# Designing a nanobody against an anti-sigma factor antagonist

The target is an anti-sigma factor antagonist from Alphaproteobacteria.

Target sequence: MEYSLIDENDVKRVAFYGNIKASSRQKILEISKAMATSDKKEWVLDVHEFDYIDSSGLGMLIELHEEASSKGITLTITGAKPMVRRMFDLSKFDRLFKIVE

Starting nanobody, numbered sequentially along the chain: EVQLLESGGGEVQPGGSLRLSCAASGFTDSNDSSSWYRQAPGKQREWVSTIKPDGTINYAESVKGRFTISRDNAKNTLYLQMSSLRAEDTAVYYCAKRVRYFDEEYGLDMLYIYWGQGTLVTVKP

Co-folded model of the target and the binder:
């Protein structure tokens, strides 16, 4: 998995390229460090390239929420394909993330 | 069948202390993280602290040095010791437990978050 950090007005967007997997941990740590130094309080996780997500990917997104919450950052997930959205619903992600289309 | 039950909330003066408890029942073979979250009226649920199965502990910056998370595995109970309480700590506090399972319908390892009902902590202005 690769990613880009994109400044869009008052929002920081994380565009994910490819699926989040256990091997993505270093990239997730890089995003967490970027949250620690950002002045933006609204971040969007664009997951439109996710074909699936497993427990490792869900756990890493929860760790991103922990960092964001500690910095007063609100996380929104956008672009989830139906299967991925179903995985978020089953995991009760709407209690931690705003999920939009 | 799975339950998380928080207790120990109440009303305190600034600078006061409280200990929250979260009794877990109905969990079988959980080797995942346990956490405290809080939610003030009109705000999103905020992460407070996590204790991982390996004993690693993390705190949100706003509570570091004032709050201590701990667990008693024999009693299946998670604790949050809160001290030096401030008005901004007023919230409903939730315990959460992450559980991993294999979902046969989707053929994937899944992660589910169980939430308690919450316990109210009020720190007077």
């Amino acid at each position: 998995m690769e990613y880009s950090l994109i400044d869009e007005n008052d929002v920081k967007r994380v565009a994910f390229y490819g699926n989040i997997k256990a091997s993505s941990r270093q990239k997730i740590l890089e995003i967490s460090k970027a949250m620690a130094t950002s002045d933006k309080k609204e971040w969007v996780l664009d997951v439109h390239e996710f074909d699936y997500i497993d427990s490792s990917g869900l756990g890493m997104l929860i760790e991103l929420h922990e960092e964001a919450s500690s910095k007063g950052i609100t996380l929104t997930i956008t672009g989830a394909k139906p299967m991925v959205r179903r995985m978020f619903d089953l995991s009760k992600f709407d209690r931690l993330f705003k999920i939009v289309e | 069948e799975v339950q998380l039950l928080e207790s120990g909330g109440g009303e305190v003066q600034p600078g006061g202390s409280l200990r929250l408890s979260c009794a877990a029942s109905g969990f079988t073979d959980s080797n995942d993280s346990s956490s405290w979250y809080r939610q003030a009226p009109g705000k999103q649920r905020e992460w407070v602290s996590t204790i991982k199965p390996d004993g690693t502990i993390n705190y949100a910056e706003s509570v570091k040095g004032r709050f201590t998370i701990s667990r008693d595995n024999a009693k299946n109970t998670l604790y949050l010791q809160m001290s030096s309480l401030r008005a901004e700590d007023t919230a409903v506090y939730y315990c959460a437990k992450r559980v991993r399972y294999f979902d046969e319908e989707y053929g994937l390892d899944m992660l589910y978050i169980y939430w308690g009902q919450g316990t109210l902590v009020t720190v007077k202005p």

Nothing here is measured in a laboratory: all structures and effects on binding are computed.

## CDR3 and CDR1 against the target's helices

Q: Binder L111, in CDR3, rests against target S55 and L58 and has a backbone hydrogen bond with S91. What does L111S do?

A: It is predicted to impair binding. Serine only grazes S55 and L58, and the binder's framework loses some contact with target E66 and S70. The small polar side chain probably cannot fill the space that leucine occupies, so L111 stays.

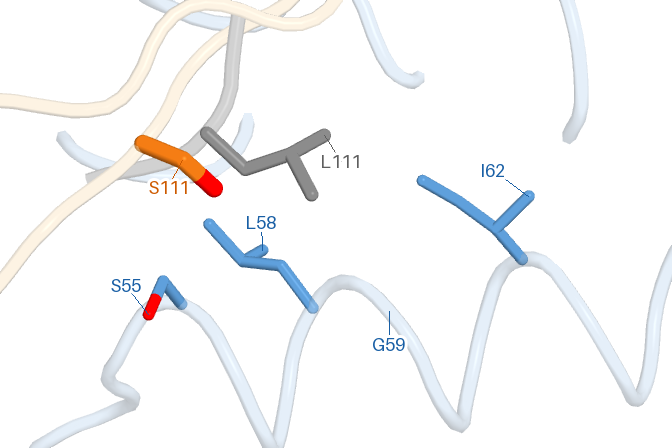
L111S beside target S55, L58, G59 and I62, with the old side chain gray, the new one orange and the target's residues blue. These views use one predicted model apiece and draw its polar contacts as dashes; the discussion ignores those that don't recur across predictions.

Q: Binder S35, in CDR1, just reaches target E66. How does the longer, positively charged side chain of S35R fare?

A: Computed binding goes down, and the starting design stands. R35 forms a salt bridge with E66, but binder R98 loses its contact with target I62. The new charge pair may not repay the cost of fitting in a bulky arginine.

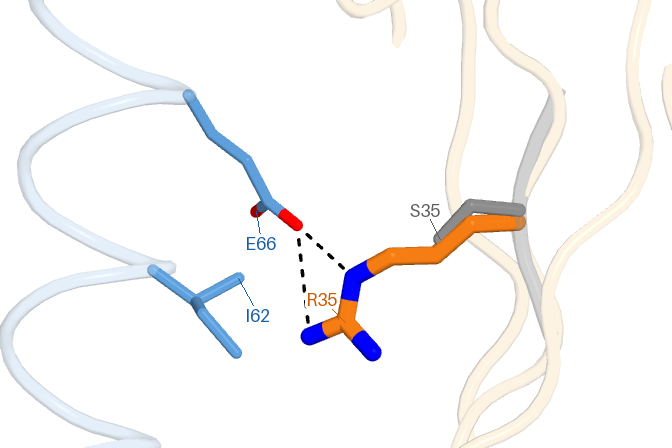
S35R with target I62 and E66.

Q: Binder Y106, in CDR3, lies against target R86, M87 and L90 and hydrogen-bonds to R86. What happens when Y106F removes its hydroxyl?

A: The change is predicted to improve binding, and this mutant becomes the best design so far. F106 gives up the hydrogen bond, keeps the same neighbours and also reaches target M83, while binder L108 settles against target Y52. This largely nonpolar stretch of helix seems to suit a purely hydrophobic ring.

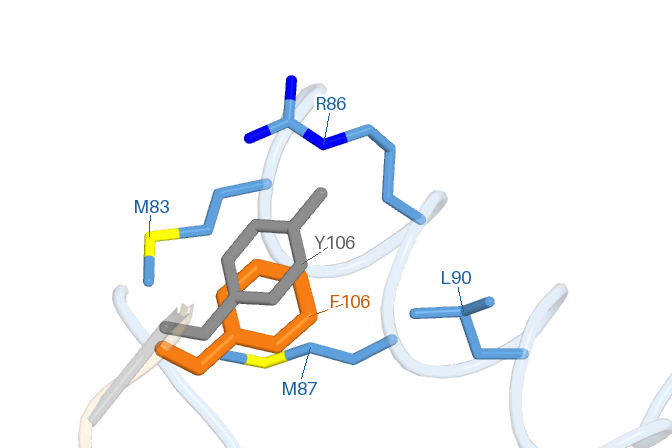
Y106F among target M83, R86, M87 and L90.

Q: With F106 in place, what if L111Y puts an aromatic ring where the binder's leucine meets target S55 and L58?

A: The mutant is far less likely to bind, by the model, and is set aside. Tyrosine keeps those contacts and the backbone hydrogen bond with target S91, and adds target G59, so the contacts alone do not explain the drop. The site may be sized for leucine, with serine too small and tyrosine too bulky.

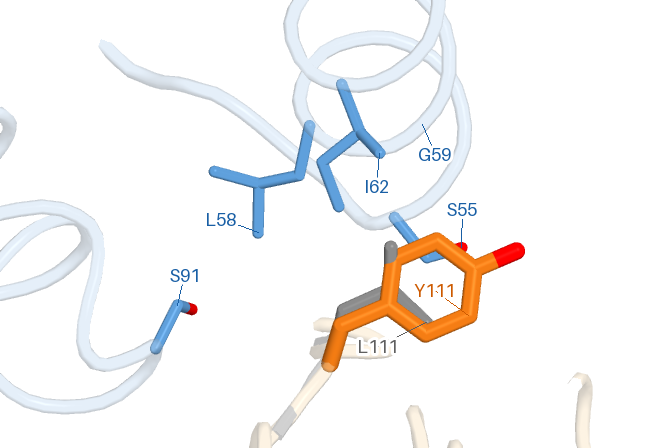
L111Y with target S55, L58, G59, I62 and S91.

Q: Binder Y112, in CDR3, leans on target L90 and K92, where a helix gives way to a loop. Does Y112M make a difference?

A: Computed binding is about the same, so tyrosine is retained. Methionine touches L90 but not K92. Elsewhere, binder R98 gains a salt bridge with target E66 and binder F106 loses much of its packing. These shifts may offset one another, and the ring at 112 appears dispensable.

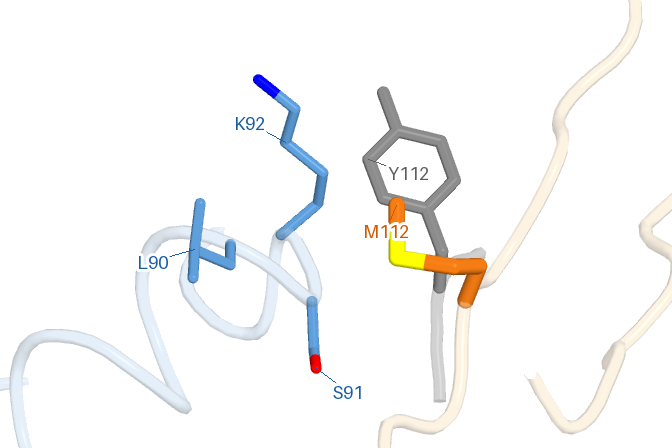
Y112M next to target L90, S91 and K92.

Q: Binder I113, also in CDR3, sits against I62 on a target helix. What follows from I113H?

A: The change is predicted to diminish binding and is not kept. Histidine only brushes target I62, S91, K92 and L96, and binder L108 loses its contact with target Y52. A flat, polar ring is probably a poor substitute for a branched hydrocarbon here.

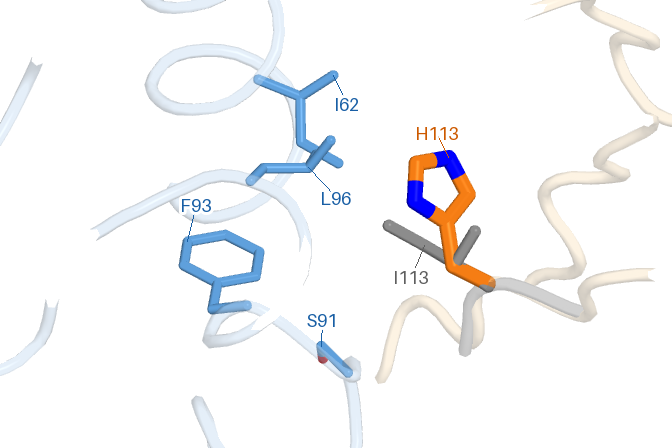
I113H with target I62, S91, F93 and L96.

## CDR3 around target S55, I62 and R86

Q: Binder R100, in CDR3, touches target S55 at the start of a helix. What comes of reversing its charge with R100E?

A: Computed binding goes up, and R100E joins Y106F in the best design so far. Glutamate stays against S55 and adds a hydrogen bond to it. In the binder's framework, R45 gains contacts with target H65 and R95, while E61 loses a hydrogen bond with target S70. A carboxylate is a good partner for serine and is often favored near a helix's amino end, which may explain the gain.

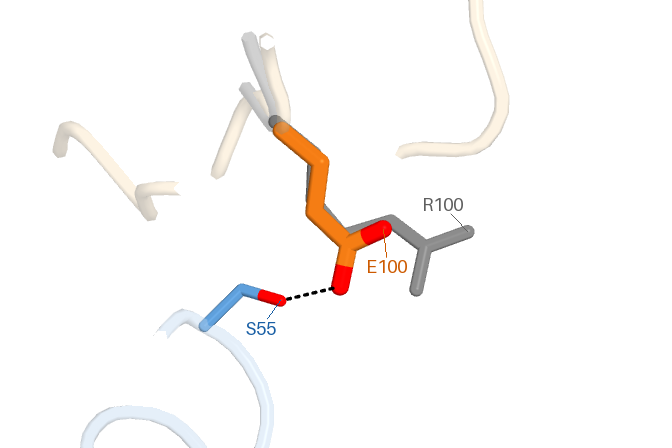
R100E beside target S55.

Q: Binder M110, in CDR3, lies against target M87. How does a glutamate do here, in M110E?

A: It is predicted to be very harmful, so methionine stays. E110 still touches M87, but binder F106 parts from target L90, and binder I113 from target F93. The likely cost is that of burying a charge in nonpolar surroundings, along with looser packing nearby.

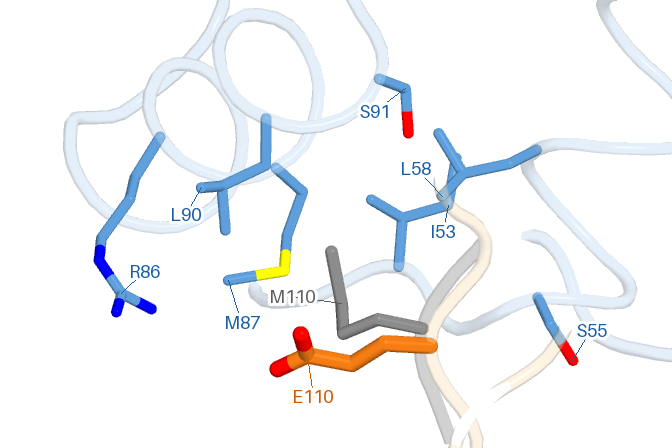
M110E among target I53, S55, L58, R86, M87, L90 and S91.

Q: Binder E105, in CDR3, forms a salt bridge with target R86. What is the effect of E105P?

A: By the model, this mutant is less likely to bind, and it is dropped. Proline makes no lasting contact with the target. The salt bridge is gone, but that need not be the cause, since proline also restricts the backbone and may distort the loop just ahead of binder F106.

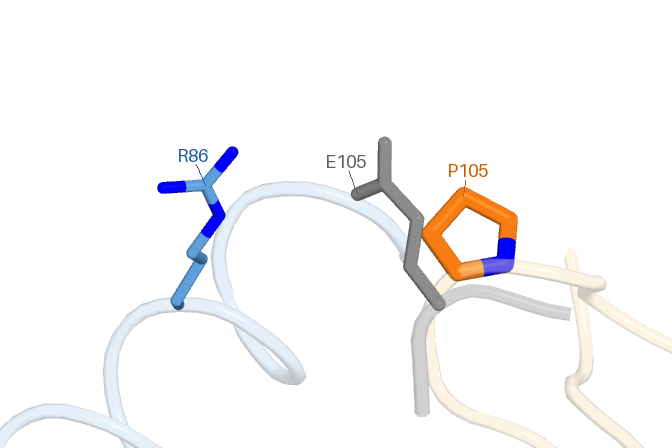
E105P with target R86.

Q: Binder R98, near the start of CDR3, rests on target I62. What if R98L makes that side chain wholly nonpolar?

A: The change is predicted to be harmless but brings no gain, so arginine remains. Leucine rests on I62 as well. This suggests that the contact depends on the hydrocarbon part of arginine and has little need of its charge.

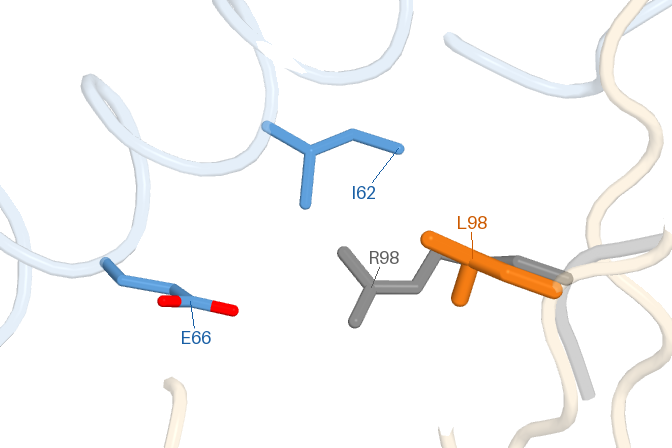
R98L near target I62 and E66.

Q: Binder F106 covers target M83, R86, M87 and L90. How does F106R compare?

A: Computed binding falls sharply, and phenylalanine is kept. Arginine packs against M87 alone and brings its positive charge close to R86, which loses its salt bridge with binder E105. Repulsion and lost hydrophobic contact probably act together.

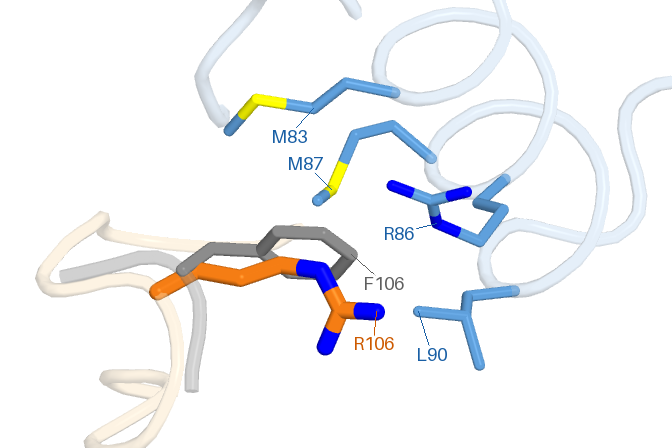
F106R with target M83, R86, M87 and L90.

## The target's Y52 loop and nearby helices

Q: Binder L108, in CDR3, lies against Y52 in a target loop. What happens when L108G removes the side chain?

A: This is predicted to impair binding severely and is not carried forward. Glycine has no stable contact with the target, and the other contacts are unchanged. Leucine's cover of the aromatic ring seems important, and glycine may also make CDR3 too flexible.

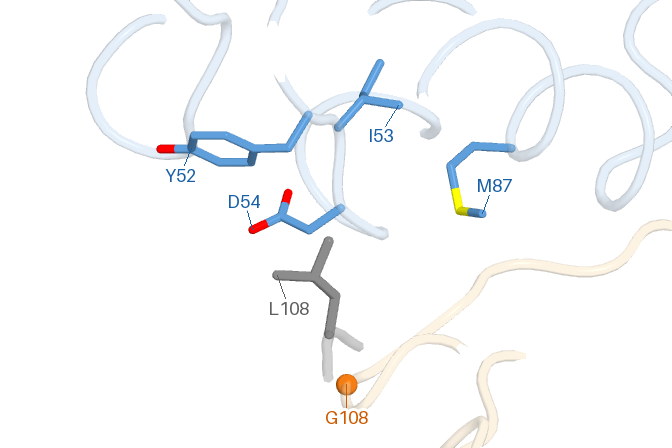
L108G with target Y52, I53, D54 and M87.

Q: Binder E100 touches target S55 and hydrogen-bonds to it. Where does E100P lead?

A: The model makes this mutant much less likely to bind, so glutamate stays. Proline has no steady hold on the target. Binder Y37 and R45 also lose contacts around target H65, although binder K52 gains a salt bridge with target E63. Since arginine and glutamate both reach S55, proline may suffer from missing that contact as well as from constraining the loop.

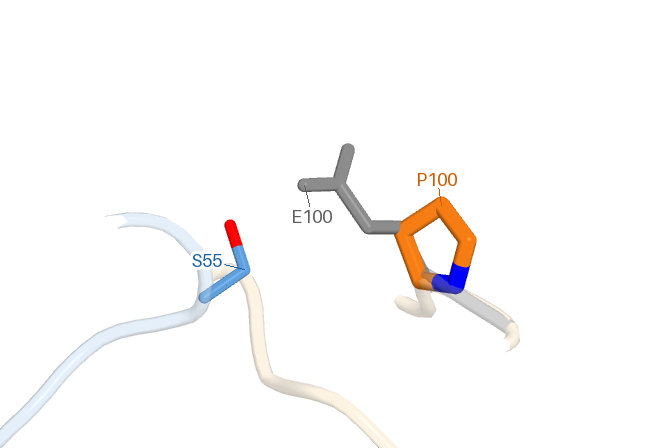
E100P beside target S55.

Q: M110Q replaces the binder methionine that touches target M87 with a polar, uncharged side chain of similar length. What is the result?

A: It is predicted to diminish binding and is rejected. Glutamine trades the M87 contact for a hydrogen bond to the backbone of target I53, and binder F106 comes away from target L90. The loss is smaller than with glutamate, as expected if this site prefers a nonpolar group and tolerates a negative charge least.

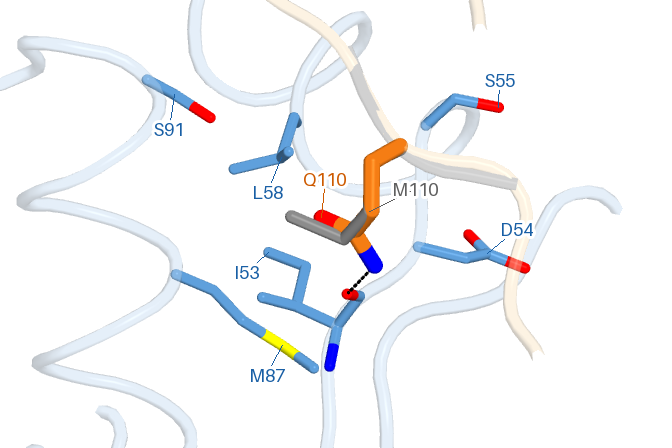
M110Q among target I53, D54, S55, L58, M87 and S91.

Q: Binder E105 pairs its charge with target R86. What does neutralizing it with E105Q do?

A: Computed binding hardly moves, and the best design so far keeps E105. Glutamine has no persistent contact with the target, so the salt bridge seems to contribute little. The comparison suggests that the trouble with E105P lies in proline's effect on the backbone.

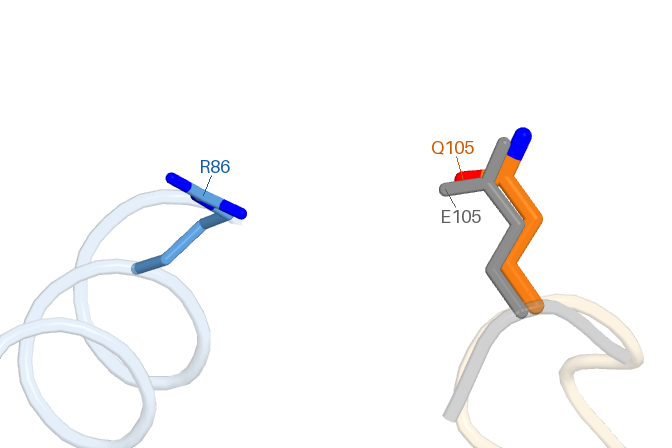
E105Q next to target R86.

Q: Binder L108 meets target Y52. How does L108P, with its small nonpolar ring, fare there?

A: A large drop in binding is predicted, and leucine remains. Proline makes no lasting target contact, and binder R45 loses its contacts with target H65 and its packing against R95. Flexible glycine and rigid proline both lose Y52, which points to the missing leucine side chain, though either could also alter the loop's shape.

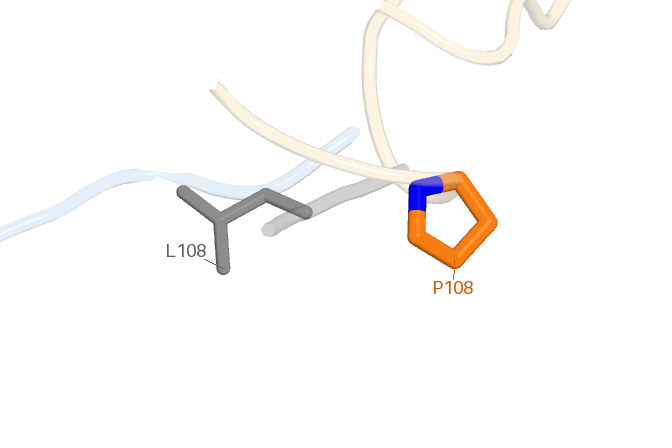
L108P, with the previous binder superimposed on the new pose.

## The end of CDR3 and target L90 to L96

Q: In the best design so far, binder Y112 rests on target L90. What does Y112E bring?

A: It is predicted to boost binding and is carried forward with Y106F and R100E. Glutamate exchanges the L90 contact for a salt bridge with target K92, and the backbone of binder I113 gains a hydrogen bond to that of target S91. As methionine makes little difference here, the benefit plausibly comes from the charge pair and the accompanying backbone bond.

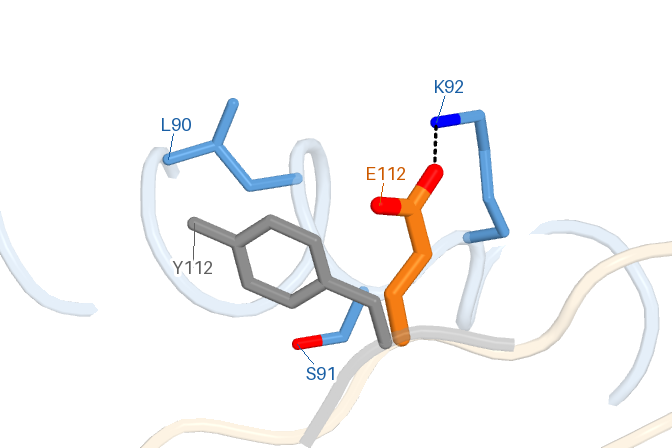
Y112E with target L90, S91 and K92.

Q: Binder I113 now nestles against target I62, F93 and L96, with its backbone bonded to S91. What happens with I113R?

A: Computed binding goes down steeply, so isoleucine stays. Arginine lies against S91 alone, without the backbone bond, and binder E105 and F106 both lose contact with target R86. Together with I113H, this suggests that the patch needs a nonpolar partner.

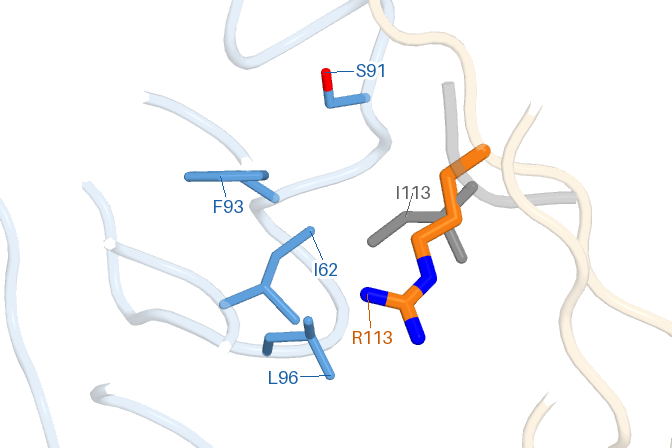
I113R with target I62, S91, F93 and L96.

## The whole interface

The best design overall is Y106F/R100E/Y112E. By the model, it is far more likely to bind than the starting nanobody, and its interface is predicted with confidence.

Final sequence: EVQLLESGGGEVQPGGSLRLSCAASGFTDSNDSSSWYRQAPGKQREWVSTIKPDGTINYAESVKGRFTISRDNAKNTLYLQMSSLRAEDTAVYYCAKRVEYFDEEFGLDMLEIYWGQGTLVTVKP

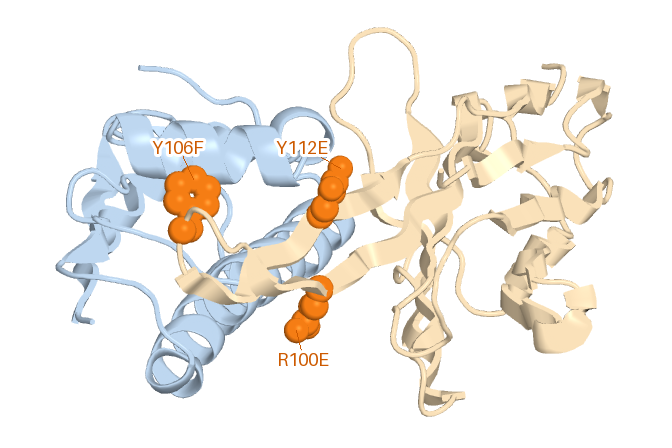
The final complex, with the target pale blue, the binder pale orange and the side chains of Y106F/R100E/Y112E as orange spheres.

The predictions favor a binder whose CDR3 covers the target's nonpolar surface with well-fitting hydrophobic side chains. That means phenylalanine at 106 against target M83, M87 and L90, leucine at 108 on Y52, methionine at 110 on M87, leucine at 111 against S55, L58 and I62, and isoleucine at 113 among I62, F93 and L96.

Around this core, they favor glutamate at binder 112, paired with target K92, and at binder 100, beside target S55, although the hydrogen bond from E100 is absent in the final model. Binder positions 98 and 105 are more tolerant, accepting leucine and glutamine respectively. The binder's framework residues Y37, Q44, R45, W47 and W115 extend the interface around target H65, E66, R95 and L96, but no mutant tests them.

The predictions argue against polar or charged side chains in the hydrophobic core, a much smaller or larger residue at binder 111, arginine at 35, glycine at 108, and proline at 100, 105 or 108. They favor an added salt bridge or hydrogen bond only where the core packing stays intact.